# A nanobody against a bacterial galactosyldiacylglycerol synthase

The starting design was a 113-residue nanobody modelled against a bacterial galactosyldiacylglycerol synthase, possibly just one domain of it. Every structure and outcome here came from prediction, and none was measured in a laboratory.

Target: MLVRLYDAETGALIGTLNEVQFRALQEAFEEESAEDQDYYIHRDALHLIQDDTVVALLTQALGDRDEMDIRWEMVSG

Starting nanobody: QVQLVESGGGLVQPGRSLRLSCAASGYTIAFYNMAWYRQAPGKQRELVASILKNGATYYADSVKGRFTISRDNGKNTVYLQMNSLKPEDTAVYYCNVLGKRYWGQGTQVTVSS

Numbering runs sequentially along each chain, with no antibody scheme. In the nanobody's CDR3, Leu98 lay against target Phe29 and Leu48, and Gly99 made a backbone-to-backbone hydrogen bond with target Tyr40. Lys100 formed salt bridges with target Glu31 and Asp36, and Arg101 with target Glu67 and Asp69. In CDR1, Tyr32 rested on target Glu31, while Asn33 hydrogen-bonded to the backbone of target Glu27 and Ala28. CDR2's Tyr58 met target His47, and the framework reached target Tyr40, His42, Asp44 and Asp66.

Swapped residues are always the nanobody's. Each design was built from and compared with the reference, the best design up to that point.

## The three loops on an acidic surface

Swapping Leu98 to Gly, Gly99 to Tyr and Arg101 to Tyr sent computed binding sharply down. No reliable pose emerged. This CDR3 design removed a hydrophobic side chain and a positive charge while adding bulk beside target Tyr40, and any of these could have been responsible.

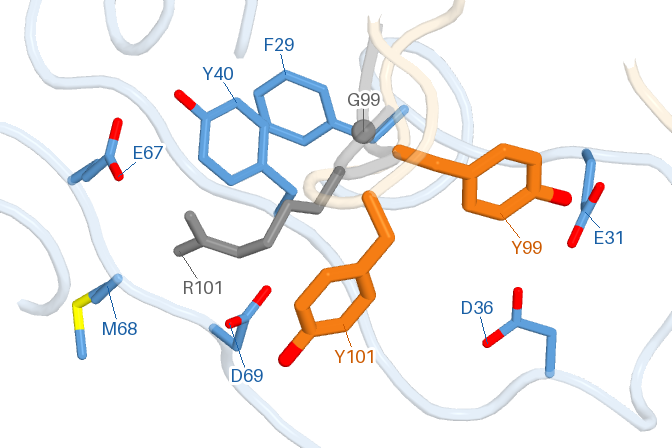
Gly99 to Tyr and Arg101 to Tyr, laid onto the earlier pose near target Tyr40, Glu67 and Asp69, with old side chains gray, new ones orange and target residues blue. These views use one predicted model apiece and draw its polar contacts as dashes; the description keeps to bonds found in a majority of the models.

Leu52 to Phe, in CDR2, gave a predicted gain and became the reference. Leucine had only grazed target Leu48, whereas phenylalanine lay against both Ala28 and Leu48. The larger ring probably covered these nonpolar helix residues more fully.

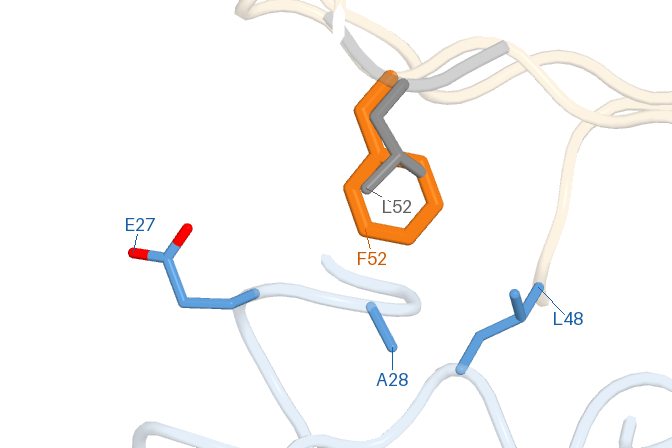
Leu52 to Phe beside target Glu27, Ala28 and Leu48.

The combination of Phe31 to Tyr, Asn33 to Ile and Lys100 to Arg ranked far worse, and its placement was uncertain. Phe31 had touched target Glu32. Arginine preserved the charge that Lys100 offered target Glu31 and Asp36, but isoleucine could not reproduce Asn33's side-chain hydrogen bonding. The individual effects could not be separated.

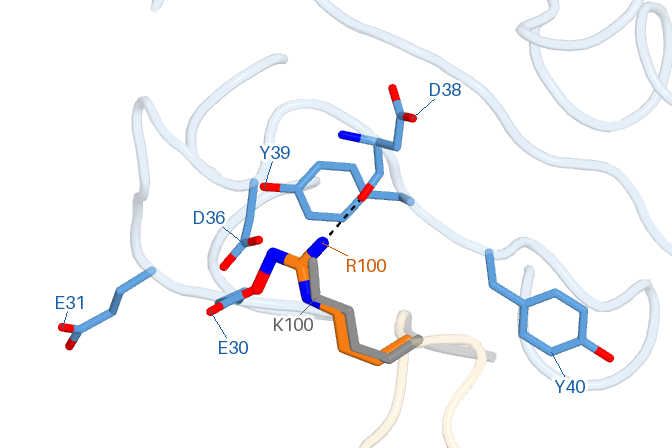
Lys100 to Arg near target Glu31, Asp36 and Asp38.

With Asn33 to Gly alone, the nanobody was expected to be a weaker binder. The hydrogen bonding to target Glu27 and Ala28 disappeared, and glycine found no lasting partner. Phe52 also left target Ala28. New contacts from Lys53 to target Glu30 and from Tyr58 to target His47 apparently did not compensate.

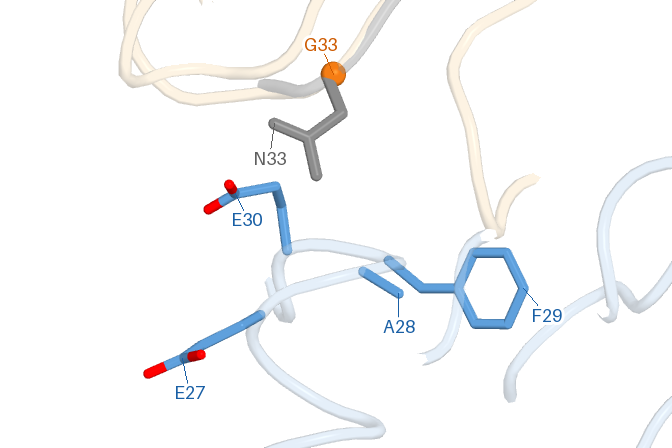
Asn33 to Gly beside target Glu27, Ala28, Phe29 and Glu30.

Tyr32 to Leu, Gly99 to Thr and Arg101 to Tyr together produced a large predicted loss. The complex could not be modelled with confidence. The swaps removed the ring resting on target Glu31, put a branched residue beside target Tyr40 and gave up the charge facing target Glu67 and Asp69.

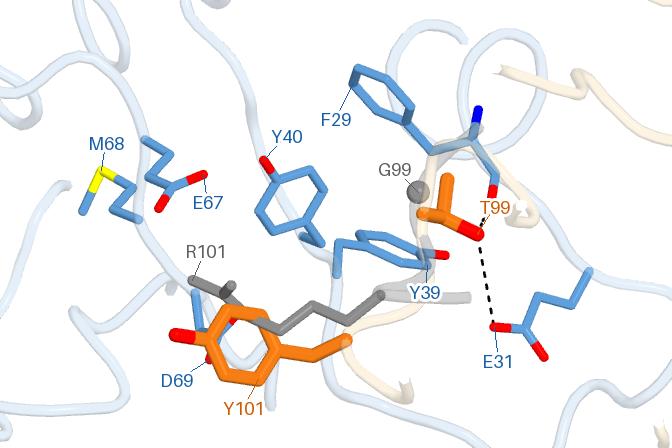
Gly99 to Thr and Arg101 to Tyr near target Tyr40, Glu67 and Asp69.

The calculation strongly disfavored Tyr32 to Met with Asn33 to Asp and Tyr58 to Ile. It offered no dependable pose. The two tyrosines had lain against target Glu31 and Leu48, respectively. Aspartate also cannot donate side-chain hydrogen bonds as asparagine does, and its negative charge may have suited this glutamate-rich stretch poorly.

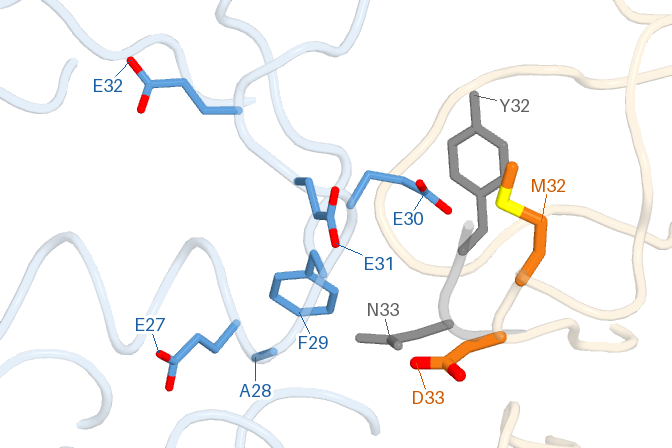
Asn33 to Asp and Tyr32 to Met near target Glu27, Ala28, Glu30 and Glu31.

Computed binding fell steeply with Gly99 to Val, Lys100 to Trp and Arg101 to Tyr. The docking was unresolved. Both positive charges in this part of CDR3 were gone, so it could no longer form salt bridges with the target's acids, although valine at position 99 could also have caused the loss.

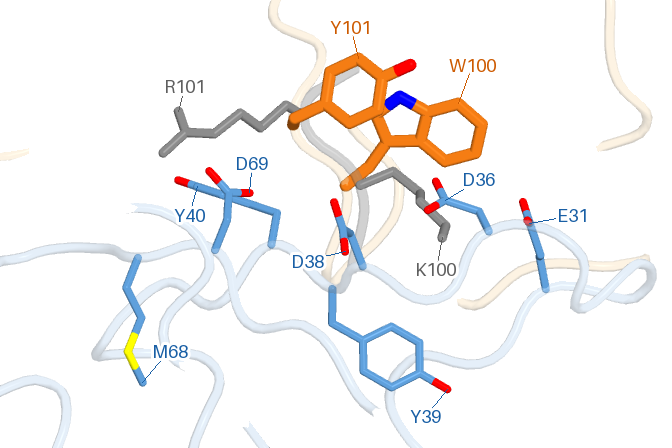
Lys100 to Trp and Arg101 to Tyr, laid onto the earlier pose near target Glu31, Asp36, Tyr40 and Asp69.

## Around the target's Glu27 to Asp36 stretch

A design carrying Asn33 to Gly, Lys53 to Tyr and Tyr58 to Arg ranked better, and all three swaps were carried forward. Lys53 had scarcely reached target Glu30, but tyrosine spread across Glu27, Glu30 and Glu31. Gly33 now made a backbone-to-backbone hydrogen bond with target Phe29, and Phe31 made one with target Glu31. Arg58 kept the contact with target Leu48, while framework Gln44 left target Asp66.

Because Gly33 alone had been a predicted loss, the gain needed one or both CDR2 swaps. They may have helped CDR1 settle where its backbone could pair with the target's.

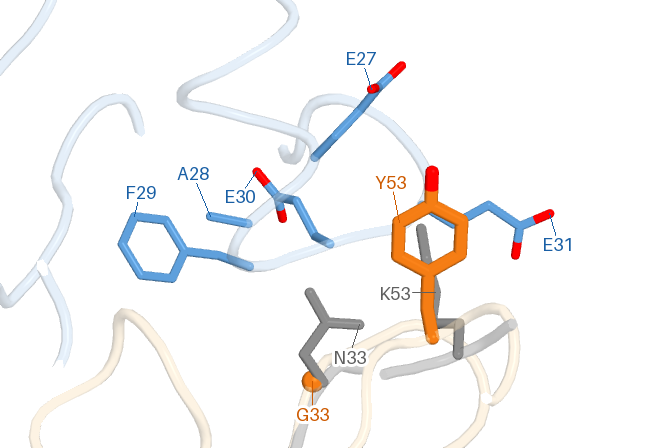
Lys53 to Tyr and Asn33 to Gly beside target Glu27, Phe29, Glu30 and Glu31.

Tyr53 to Asp was expected to make a much weaker binder. A ring lying across the target's glutamates gave way to a negative charge close to Glu30. The backbone hydrogen bonds from Phe31 and Gly33 were lost, as was Leu98's contact with target Phe29. Repulsion and lost packing probably unsettled the neighboring loops.

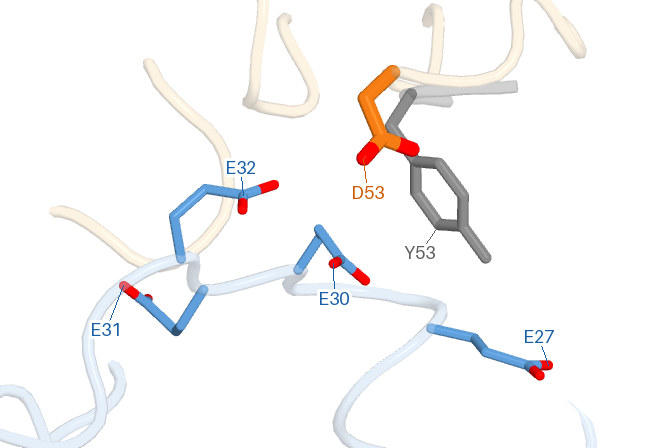
Tyr53 to Asp among target Glu27, Glu30, Glu31 and Glu32.

Combining Phe31 to Tyr, Phe52 to Met and Gly99 to Val brought a large predicted loss, with no trustworthy pose to inspect. The design traded the ring on target Leu48 for a flexible chain and altered the residues that hydrogen-bonded through their backbones to target Glu31 and Tyr40. No single swap could be blamed.

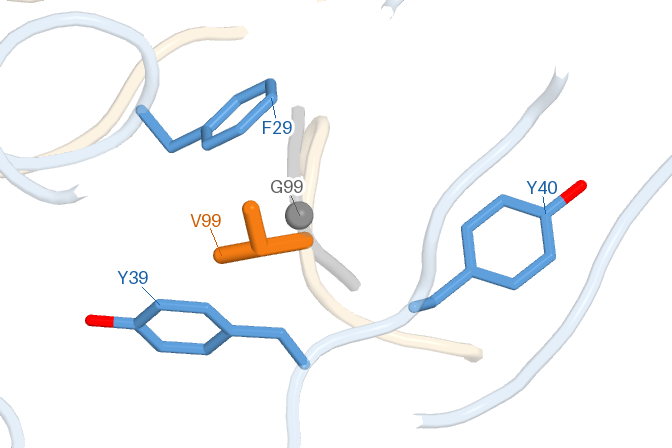
Gly99 to Val near target Phe29, Tyr39 and Tyr40.

Ser50 to Ile, Leu98 to Met and Gly99 to Ser were heavily disfavored by the calculation. How this design would sit remained unclear. Ser50 and Leu98 had both touched target Leu48, so their replacements may have crowded that patch, while serine added a side chain next to target Tyr40.

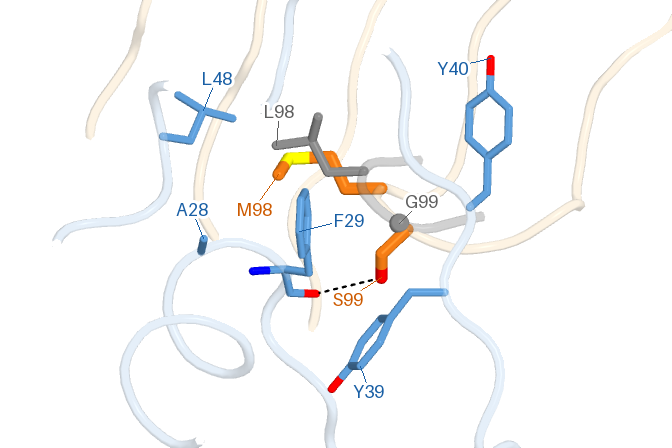
Gly99 to Ser and Leu98 to Met near target Phe29, Tyr40 and Leu48.

Computed binding went up with Thr28 to Ser, Ile29 to Phe and Phe31 to Leu, and this CDR1 design became the reference. Nanobody positions 28 and 29 had no persistent target contact before or after. Leu31 kept the backbone hydrogen bond with target Glu31 and also rested on Ala34. The unchanged Tyr32 gained contact with target Ala34 and Asp36, including a hydrogen bond to Asp36. The swaps may have reshaped the loop, but their separate contributions were unknown.

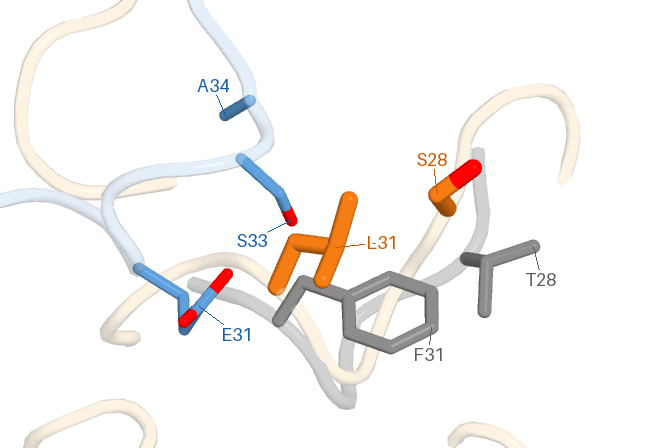
Phe31 to Leu and Thr28 to Ser, with target Glu31, Ser33 and Ala34.

Tyr32 to His, Phe52 to Val and Leu98 to Ala ranked much worse. Each shortened a side chain. His32 kept target Glu30 but lost Ala34 and Asp36. Val52 left target Leu48 and only brushed Glu27 and Ala28, while Ala98 kept target Phe29 but lost Leu48. Leu31 also left target Ala34, and Tyr53 lost a hydrogen bond to target Glu27. The smaller residues seemed unable to fill the interface.

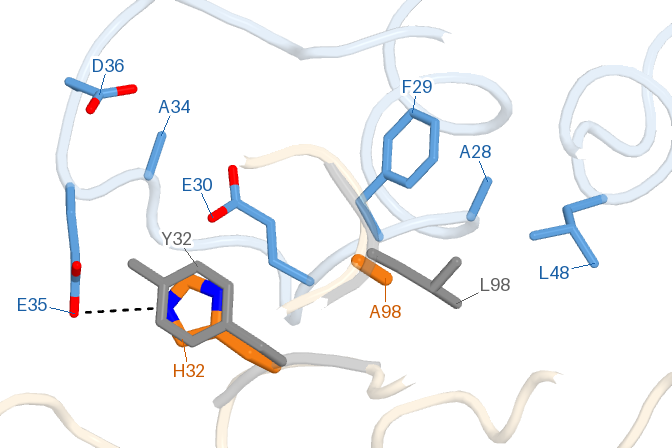
Tyr32 to His and Leu98 to Ala near target Phe29, Glu30, Ala34, Asp36 and Leu48.

## CDR3 and its neighbors at target Tyr40 and Leu48

A much weaker binder was predicted for Tyr32 to Val, Gly99 to Ser and Arg101 to Tyr. No convincing complex resulted. Valine lacked the hydroxyl that Tyr32 had offered target Asp36, and tyrosine could not replace Arg101's salt bridges. With Gly99 also changed, the cause stayed ambiguous.

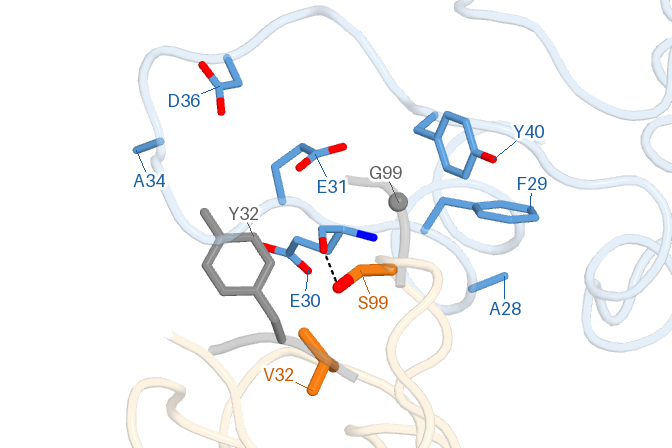
Gly99 to Ser and Tyr32 to Val near target Glu30, Ala34, Asp36 and Tyr40.

Tyr53 to Arg, Gly99 to Leu and Lys100 to His drove computed binding far down and left the pose in doubt. Arginine might seem suited to the target glutamates around Tyr53, but its effect was hidden among the other swaps. Leucine added bulk beside target Tyr40, and histidine, usually neutral, was a poor substitute for the lysine paired with target Asp36.

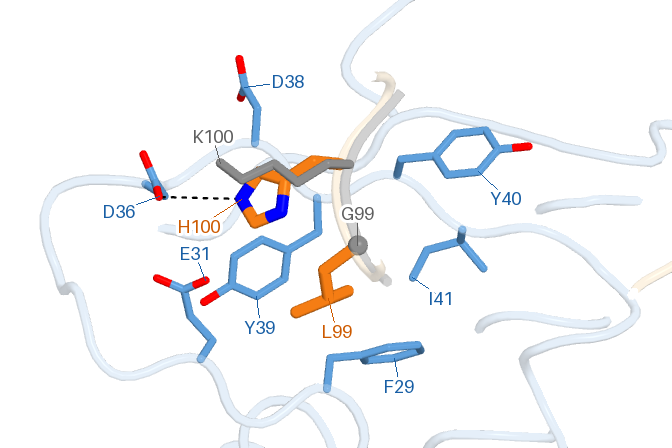
Gly99 to Leu and Lys100 to His near target Asp36, Tyr39 and Tyr40.

The design with Leu31 to Tyr, Phe52 to Gln and Arg101 to Asp suffered a large predicted loss. Its binding mode was undetermined. It put a larger residue by target Ala34, a polar one by target Leu48 and a negative charge toward target Glu67 and Asp69, each a plausible liability.

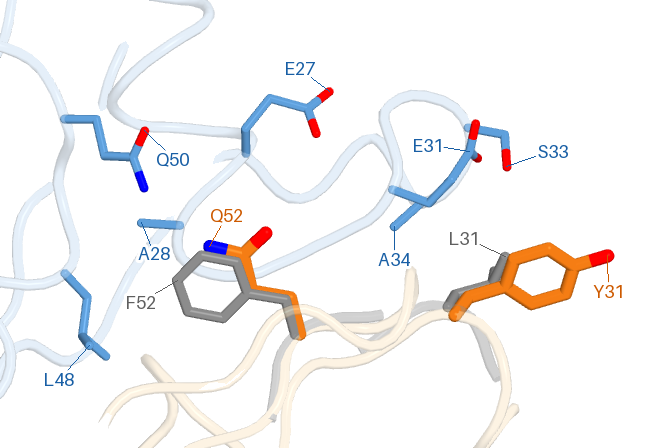
Leu31 to Tyr and Phe52 to Gln, laid onto the earlier pose near target Glu31, Ala34 and Leu48.

Leu98 to Ile ranked far worse. Isoleucine still touched target Phe29 and Leu48, so the local contacts did not explain the size of the drop. Elsewhere, Gly33 lost its hydrogen bond to target Phe29, and Tyr53 lost its bond to target Glu27. Branching closer to the backbone may have nudged the loops out of position.

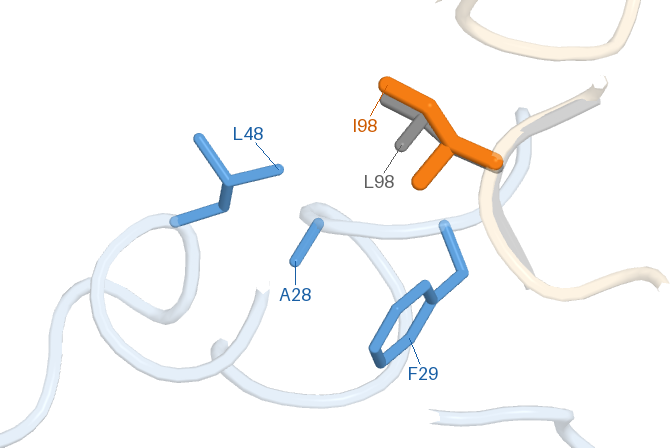
Leu98 to Ile beside target Ala28, Phe29 and Leu48.

For Gly99 to Phe, computed binding dropped a long way. The backbone hydrogen bond with target Tyr40 survived, and the ring reached target Ala28, Phe29, Ile41, Ala45 and Leu48. Gly33 gained a hydrogen bond to target Glu30, and framework Gln44 and Leu47 picked up target Asp66 and Ala45. However, Leu31 lost target Glu31 and Ala34, and Tyr32 left target Glu30. Accommodating the ring apparently displaced CDR1, at a cost the added contacts did not repay.

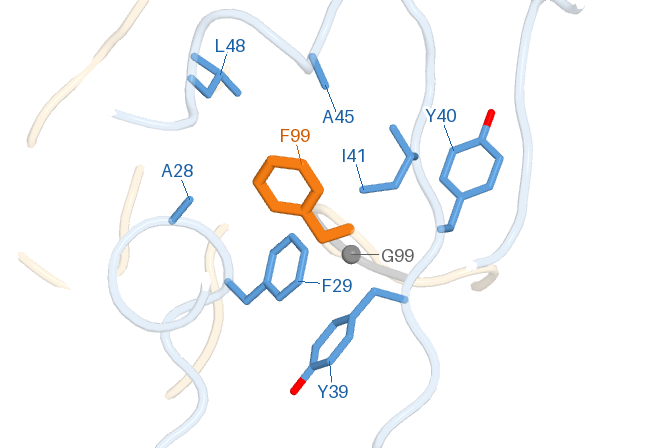
Gly99 to Phe among target Phe29, Tyr40, Ile41, Ala45 and Leu48.

Gly99 to Thr was strongly disfavored by the calculation. This swap alone left no credible pose where glycine had paired with target Tyr40. Together with the phenylalanine result, it suggested that the position needed glycine's small size or backbone freedom. That could also have contributed to the losses in the combined designs that replaced Gly99.

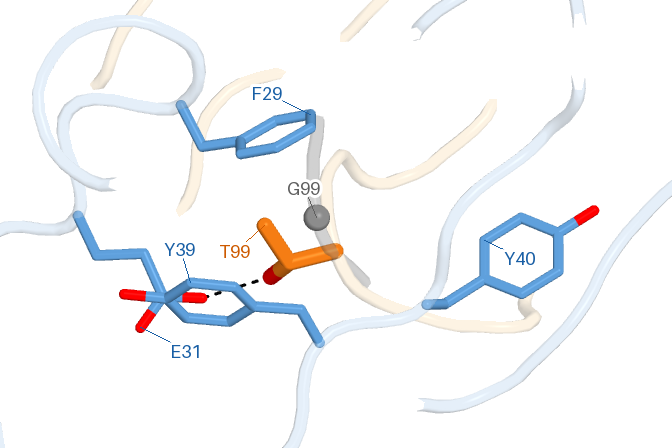
Gly99 to Thr near target Phe29, Tyr39 and Tyr40.

## The assembled interface

The best design overall carried Thr28 to Ser, Ile29 to Phe, Phe31 to Leu, Asn33 to Gly, Leu52 to Phe, Lys53 to Tyr and Tyr58 to Arg. It ranked far better than the start, and its interface was predicted with confidence.

Final nanobody: QVQLVESGGGLVQPGRSLRLSCAASGYSFALYGMAWYRQAPGKQRELVASIFYNGATRYADSVKGRFTISRDNGKNTVYLQMNSLKPEDTAVYYCNVLGKRYWGQGTQVTVSS

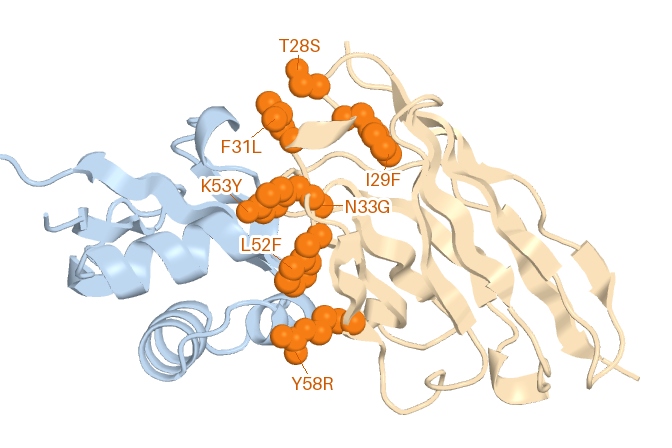
The whole final complex, with the target pale blue, the nanobody pale orange and side chains that differ from the start as orange spheres.

The predictions favored nonpolar cover for target Phe29 and Leu48, centered on nanobody Leu98 and Phe52, with Ser50, Arg58 and framework Leu47 also meeting Leu48. They favored backbone pairing through Leu31, Gly33 and Gly99 with target Glu31, Phe29 and Tyr40, though Gly33 was favored only alongside the CDR2 swaps. Tyrosines at 32 and 53 supplied rings to lie along the acidic stretch and hydroxyls for target Asp36 and Glu27.

Positive side chains at 100 and 101 matched target Asp36, Glu67 and Asp69, although neither position was tested alone. Framework Tyr37, Leu47 and Trp103 completed the interface at target His42, Asp44 and Tyr40.

The clearest things to avoid, by these predictions, were a side chain at position 99, a negative charge at 53 and even the modest change from leucine to isoleucine at 98. The calculation favored added contact where the three loops could still keep their hydrogen bonds to the target.